Student: The target is peroxisome biogenesis protein 5-like, from Mesangiospermae: MALDLKPNYVRAWANMGISYANQGMHEDSIRYYVRALAMNPKADNAWQYLRISLSCASRNDMFEACDSRNIDVLQKEFPL

The starting antibody Fv, numbered sequentially along each chain, is: VH: QVQLKQSGPGLVQPSQSLSITCTVSGFSLDDARIHWVRQSPGKGLEWLGVIFVVGSTGYNTPFTSRLSINKDNSKSQVFFKMNSLQSNDTAIYYCARGDEEHRPVFAYWGQGTLVTVSA VL: DILLTQSPVILSVSPGERVSFSCRASQSINRSLHWYQQRTNGSPRLLIKYASELESGIPSRFSGSGSGTDFTLSINSVESEDIADYYCQQSSQYPLTFGAGTKLELK

In silico complex, binder last:
């Protein structure tokens, strides 16, 4: 319900992730993608951006969680 | 109040193993990453590795073959083990935690453990 | 790996003088640069996070600036308790890395 009322919040979180990633703040960018995906797990572009940021931050330990779309594991590791 | 307390100093023979226990209080290991950093006169501060919230680890490349970090969340303990020590591994070893938002900015440090590897 | 280069190696100043510490990153890390103080026999102490955010409990004579690759820590009026080593650290990506440090001495 809150996600349906807040579609702009999902886009805003994803845009913050993009902004941090473009600035070279790779570890910080991941948290914002994870927040957006927790709100809308079907945002395919945000999954792709998350995978890139995990690679840039050298968080290879999280590739399987990202590739399997395990949002619960991701939220545990990258809380806001 | 956040605290990280490390097991005491050690004298280690060459090629032996180093074990340090970091006991934490004031926070849960379910919610925090614990990093290990050492400091030597020749190399200054060196990040060695981390155990993440989910239990996975990251190790700095020179240490991947001989460093192992484990934890027991129920005991609030993190275990650092490094094998095959040589004289250039003589250093003060620290465990450290991130800031209040759990970012890898080291706001909290253990007291350090001086490890001397005999020549 | 991201290399952090600190300069100078040693700063010698008189009490009350302004001093600046330099840290340069081998690639852009924007504001993912943090500063630590370490006194003799002490653990590192976080001073500044994200280039310019003063950590709680740190005196206001400390400030930080910079973005991208060039970063500065400043003390606007050095006091005797500021005698220490100063280190920068990046958190953009793993492995996390530190600069080699700058030693602050009083004349």
């Amino acid at each position: 319900m809150a996600l349906d009322l807040k579609p702009n919040y999902v886009r805003a979180w994803a845009n913050m992730g993009i902004s941090y990633a473009n600035q070279g703040m790779h570890e910080d960018s991941i948290r914002y993608y994870v927040r957006a995906l927790a709100m809308n797990p079907k945002a395919d572009n945000a999954w792709q951006y998350l995978r890139i940021s995990l690679s840039c931050a050298s968080r290879n330990d999280m590739f399987e969680a990202c590739d399997s779309r395990n949002i619960d594991v991701l939220q545990k590791e990258f809380p806001l | 109040q956040v605290q990280l307390k490390q097991s005491g100093p050690g004298l280690v023979q060459p090629s032996q193993s180093l074990s340090i226990t970091c006991t934490v209080s004031g926070f849960s290991l379910d919610d925090a990453r614990i990093h290990w950093v050492r400091q030597s006169p020749g190399k200054g501060l060196e990040w060695l590795g981390v155990i993440f919230v989910v239990g996975s680890t990251g190790y700095n490349t020179p240490f991947t073959s001989r460093l192992s970090i484990n934890k027991d969340n129920s005991k609030s303990q993190v275990f650092f083990k490094m094998n095959s020590l040589q004289s250039n591994d003589t250093a003060i070893y620290y465990c450290a935690r991130g800031d209040e938002e759990h970012r890898p900015v080291f706001a909290y440090w253990g007291q350090g453990t001086l490890v001397t590897v005999s020549a | 790996d991201i290399l952090l280069t600190q300069s100078p190696v040693i700063l010698s100043v008189s009490p009350g003088e302004r001093v600046s510490f330099s840290c340069r990153a081998s690639q852009s890390i924007n504001r993912s640069l943090h500063w630590y103080q370490q006194r003799t026999n002490g653990s590192p102490r976080l001073l500044i996070k994200y280039a310019s955010e003063l950590e709680s409990g740190i005196p206001s004579r400390f400030s930080g600036s910079g973005s991208g690759t060039d970063f500065t820590l400043s003390i606007n009026s050095v006091e005797s308790e500021d005698i220490a080593d100063y280190y920068c650290q990046q958190s953009s990506q793993y492995p996390l890395t530190f600069g080699a440090g700058t030693k602050l001495e009083l004349k």

All structures here are modelled, so every effect on binding is a prediction rather than a measurement.

Would the VH D99S variant be preferred over the starting design?

Tutor: Yes, it is predicted to bind better and becomes the baseline. Neither aspartate nor serine at this CDR-H3 position holds a steady target contact, so the effect is presumably indirect. VL Asn30 gains a hydrogen bond to the backbone of target Gln23, and VL Tyr94 settles against target Ser58. Meanwhile, VL Asn30 leaves target Met25, and VH Glu101 loses its backbone hydrogen bond to target Arg31.

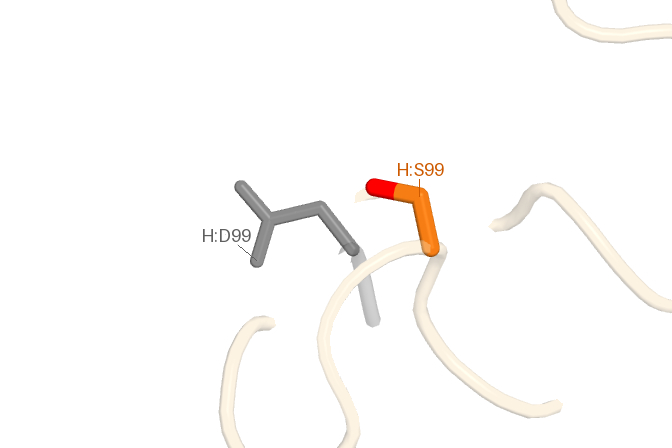
VH D99S, with the old side chain gray and the new one orange; target residues, blue in close-ups, are too distant to appear here. In every panel, a dashed line is a polar contact in that particular model; the description keeps to bonds found in a majority of the models.

Student: Would VL R31I make a stronger or a weaker candidate?

Tutor: Neither; it is predicted to be about equivalent, so the arginine stays. Neither side chain at this CDR-L1 position steadily touches the target in this design.

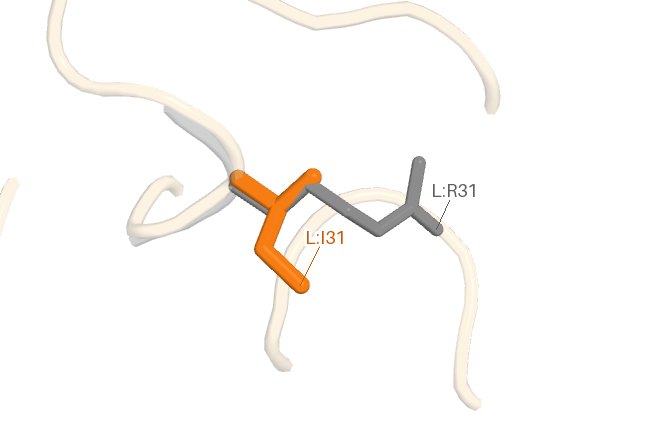
VL R31I, with no target residue near enough to draw.

Student: Does VH H102Y favour binding or disfavour it?

Tutor: The prediction disfavours it. In CDR-H3, His102 rests against target Pro79, hydrogen-bonds to the backbone of target Lys76 and bonds through its own backbone to target Arg31. Tyrosine only leans on that arginine, suggesting that its larger ring cannot keep histidine's arrangement.

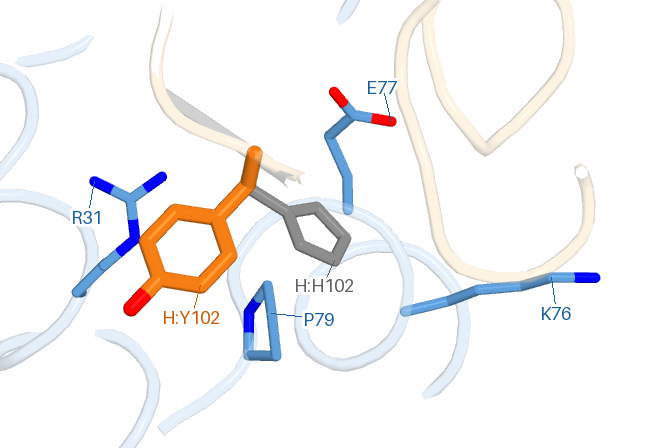
VH H102Y beside target Arg31, Lys76, Glu77 and Pro79.

Student: Explain what VH R33Q does to binding.

Tutor: It severely impairs predicted binding. Arg33 in CDR-H1 forms salt bridges with target Glu27 and Glu77 and hydrogen-bonds to the latter's backbone. The glutamine variant cannot be placed reliably on the target. Those acids probably need a positive partner, even with target Arg31 and Arg59 nearby.

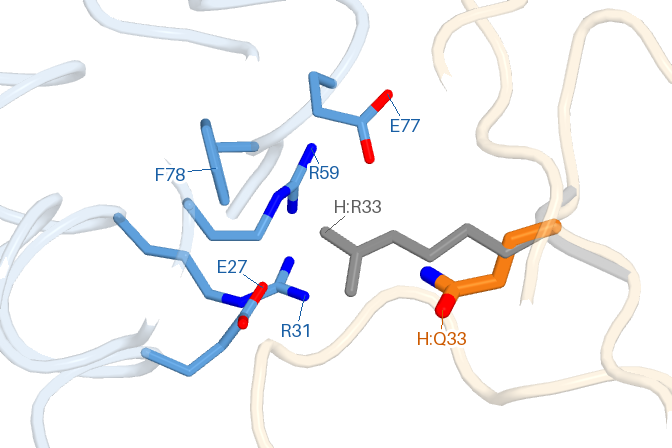
VH R33Q overlaid on the baseline pose, with target Glu27, Arg31, Arg59 and Glu77.

Student: Is there any binding benefit from VH V54N?

Tutor: None; it is a large predicted liability. Val54 in CDR-H2 lies against target Lys76 and Glu77, with its backbone hydrogen-bonded to Glu77. Asparagine leaves the binding arrangement uncertain. A polar amide may be a poor match for the hydrocarbon stretches of those target side chains.

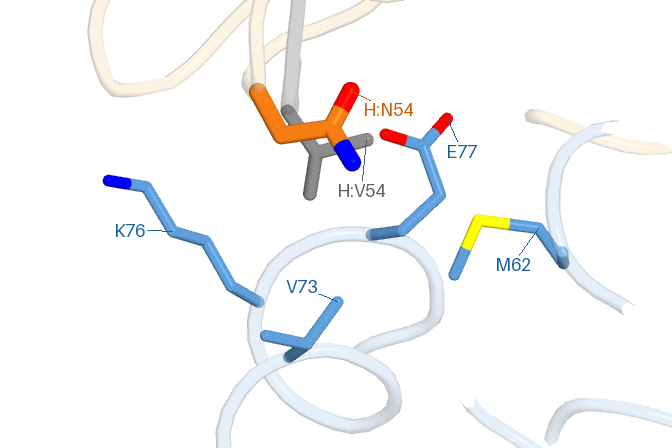
VH V54N overlaid on the baseline pose, with target Met62, Val73, Lys76 and Glu77.

Student: Would VL N30G be preferred over the baseline?

Tutor: Yes, its modelled binding is better, and it is carried forward. Asn30 in CDR-L1 hydrogen-bonds to the backbone of target Gln23; glycine does so through its own backbone. VL Ser28 and Ser92 gain hydrogen bonds to the target backbone at Gln23 and Gly24, respectively, and VL Arg31 now meets target Met25, although VL Tyr94 stops packing against target Ser58. Removing the side chain may let the loop fit more closely.

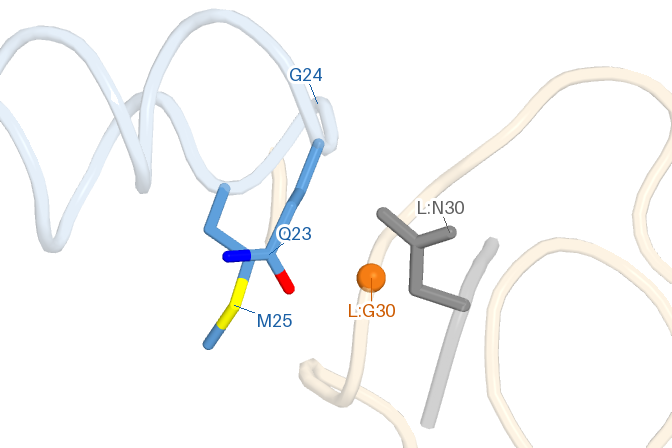
VL N30G beside target Gln23, Gly24 and Met25.

Student: Is the VH F52Y variant a stronger or a weaker candidate?

Tutor: Much weaker, by prediction. Phe52 in CDR-H2 sits against target Arg59, Asp61 and Glu77, and so does tyrosine. The losses come elsewhere: VL Ser28 and Gly30 give up their hydrogen bonds to target Gln23, and VH Arg103 its packing against target Arg31. The added hydroxyl may shift how the antibody sits, though the local contacts don't explain the penalty.

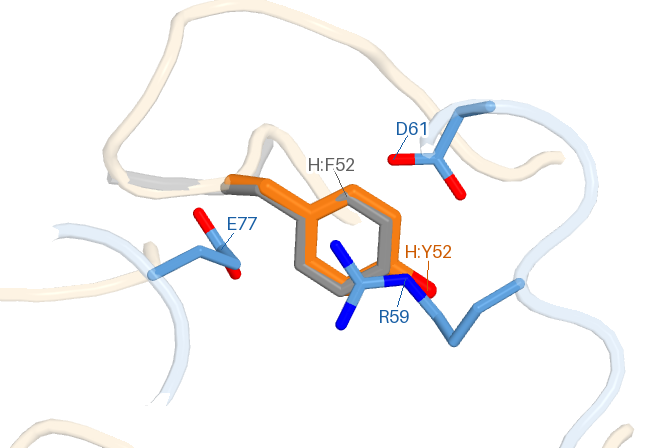
VH F52Y beside target Arg59, Asp61 and Glu77.

Student: Does VH R103I work for or against binding?

Tutor: It favours computed binding and joins the baseline. Arg103 in CDR-H3 forms a salt bridge with target Asp28, but also presses against the like-charged target Arg31. Isoleucine gives up the bridge and only grazes that arginine, which is no longer close to VH Arg33 either. Relief from repulsion plausibly outweighs the lost attraction.

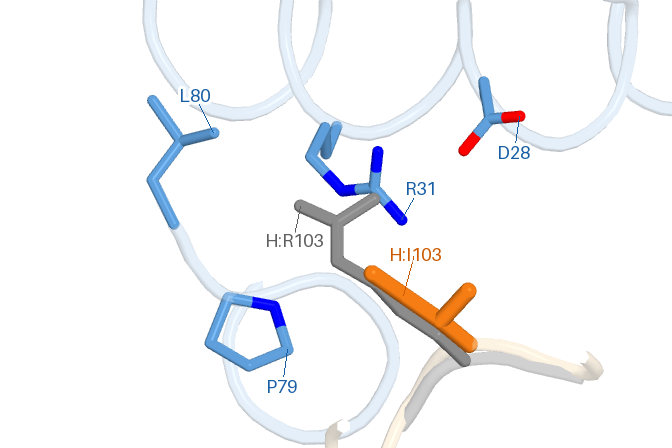
VH R103I beside target Asp28, Arg31, Pro79 and Leu80.

Student: What does VH F52L do to binding?

Tutor: It is expected to impair it greatly. Phenylalanine covers target Arg59, Asp61 and Glu77, whereas leucine yields no dependable model of the complex. Hydrophobicity alone appears insufficient, and the flat ring may matter.

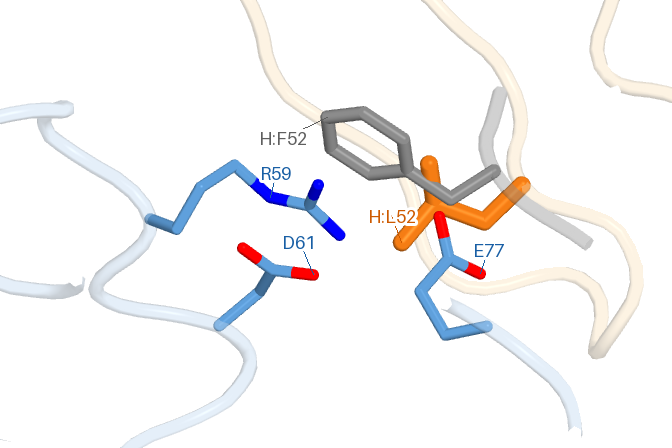
VH F52L overlaid on the baseline pose, with target Arg59, Asp61 and Glu77.

Student: Does VH F52R bring any binding benefit?

Tutor: None; it is predicted to be a serious liability. Arginine keeps phenylalanine's neighbours and adds a salt bridge to target Asp61, but puts positive charge beside target Arg59. VH Val54 also loses its backbone hydrogen bond to target Glu77, and VH Ser56 its packing against Asp61. Repulsion and a disturbed loop probably cost more than the bridge returns.

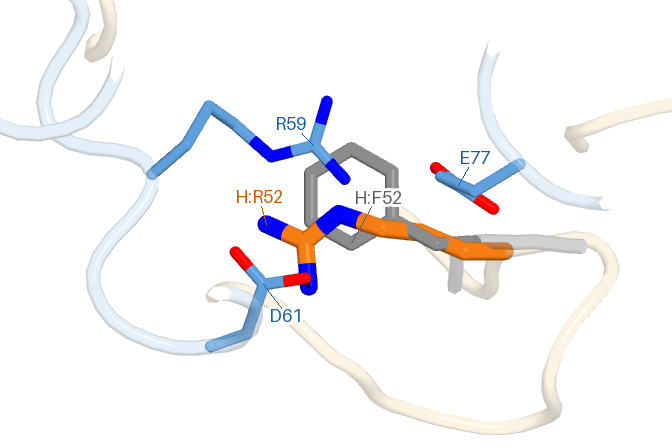
VH F52R beside target Arg59, Asp61 and Glu77.

Student: Would VH S56T be preferred for engaging the target?

Tutor: No; predicted binding is about the same, so serine stays. Both residues at this CDR-H2 position touch target Asp61 and hydrogen-bond to it. The hydroxyl is preserved, and the extra methyl seems to add little.

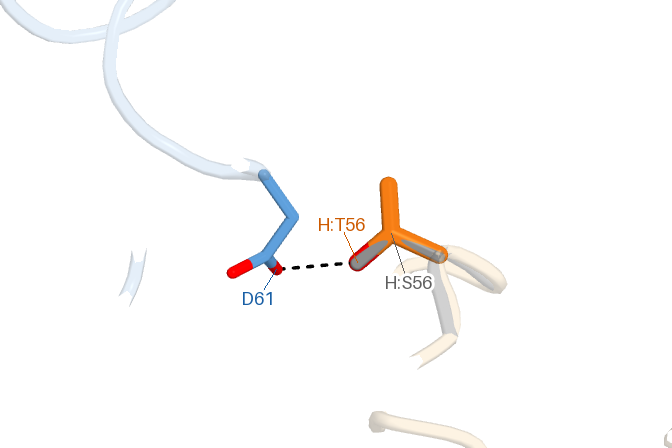
VH S56T beside target Asp61.

Student: Would VL Q93K give a stronger or a weaker candidate?

Tutor: Neither; the predictions are comparable, and glutamine remains. Both residues at this CDR-L3 position rest against target Ala57, and lysine's charge finds no salt-bridge partner.

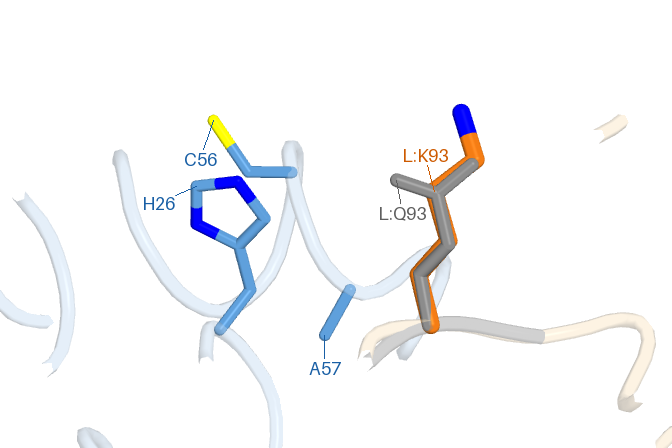
VL Q93K beside target His26, Cys56 and Ala57.

Student: Does VH F52G favour binding or disfavour it?

Tutor: It strongly disfavours modelled binding, and no trustworthy placement emerges. Glycine removes the ring that meets target Arg59, Asp61 and Glu77, probably leaving a gap and loosening CDR-H2.

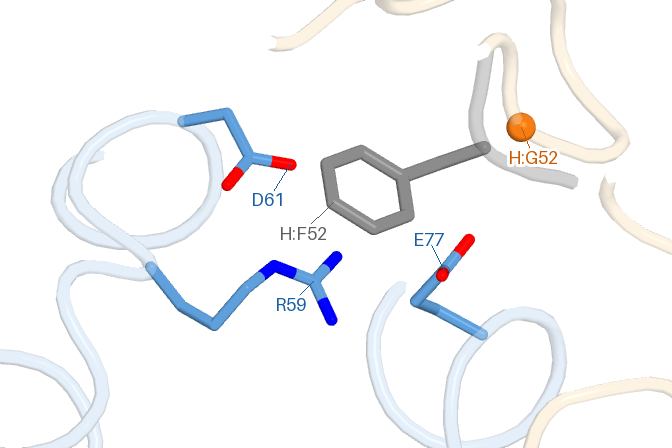
VH F52G overlaid on the baseline pose, with target Arg59, Asp61 and Glu77.

Student: Explain what VL R31I does on the current baseline.

Tutor: This time it sharply impairs predicted binding. VL Arg31 now contacts target Met25. Isoleucine does too, but VL Tyr50 loses its own contact with Met25, while VL Ser32 gains a hydrogen bond to target Asp28. A branched side chain may disrupt packing now that this position is engaged, though these small changes don't fully explain so large a drop.

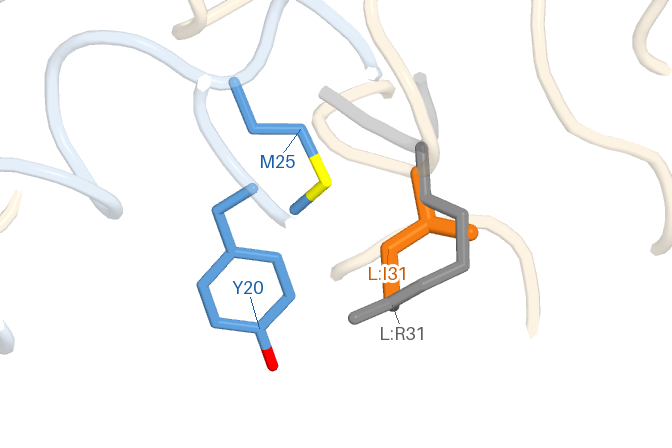
VL R31I beside target Tyr20 and Met25.

Student: Is there any binding benefit from VL I29A?

Tutor: None; the computed penalty is large. Ile29 in CDR-L1 only brushes target Gln23, Gly24 and Met25, yet the alanine variant has no reliable docking arrangement. Isoleucine's bulk may support the loop's shape and so position its neighbours.

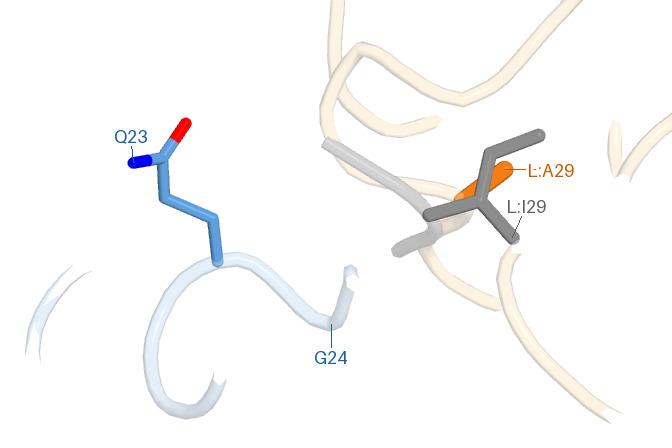
VL I29A overlaid on the baseline pose, with target Gln23 and Gly24.

Student: Which design comes out best overall?

Tutor: The one carrying the substitutions VH D99S/R103I and VL N30G. It is predicted to bind far better than the starting design, with a confidently modelled interface.

Its sequence is: VH: QVQLKQSGPGLVQPSQSLSITCTVSGFSLDDARIHWVRQSPGKGLEWLGVIFVVGSTGYNTPFTSRLSINKDNSKSQVFFKMNSLQSNDTAIYYCARGSEEHIPVFAYWGQGTLVTVSA VL: DILLTQSPVILSVSPGERVSFSCRASQSIGRSLHWYQQRTNGSPRLLIKYASELESGIPSRFSGSGSGTDFTLSINSVESEDIADYYCQQSSQYPLTFGAGTKLELK

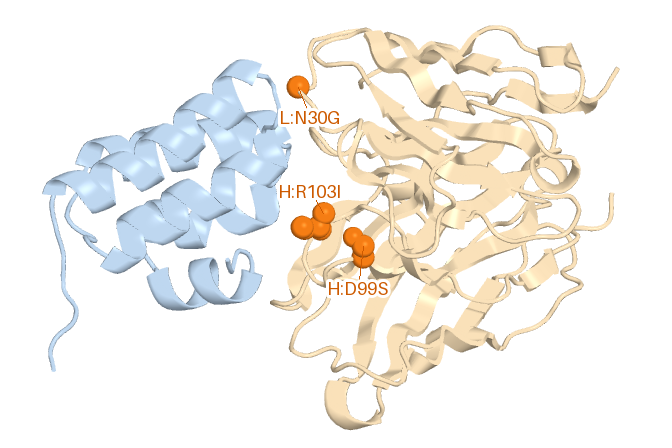
The whole final complex, with the target pale blue, the binder pale orange and side chains that differ from the start as orange spheres.

Student: What does this target want from a binder?

Tutor: In VH, the predictions favour a positive Arg33 between target Glu27 and Glu77, a plain aromatic Phe52 against target Arg59, Asp61 and Glu77, and a nonpolar Val54 against target Lys76 and Glu77. They prefer histidine to tyrosine at VH 102 near target Pro79, isoleucine to arginine at VH 103 near target Arg31, and neutral serine to aspartate at VH 99. Serine or threonine at VH 56 can supply a hydroxyl for target Asp61.

In VL, they favour Gly30 against the target backbone at Gln23, flanked by a bulky Ile29 and by Arg31 reaching target Met25. VL Tyr50, Ser92 and Tyr94 also contact the target, though no step tests them, and VL 93 accepts glutamine or lysine.

The predictions argue against gaining a salt bridge at VH 52 or 103 by crowding a target arginine, trimming a residue just because its contacts are light, and assuming that a substitution tolerated on one baseline stays harmless on another.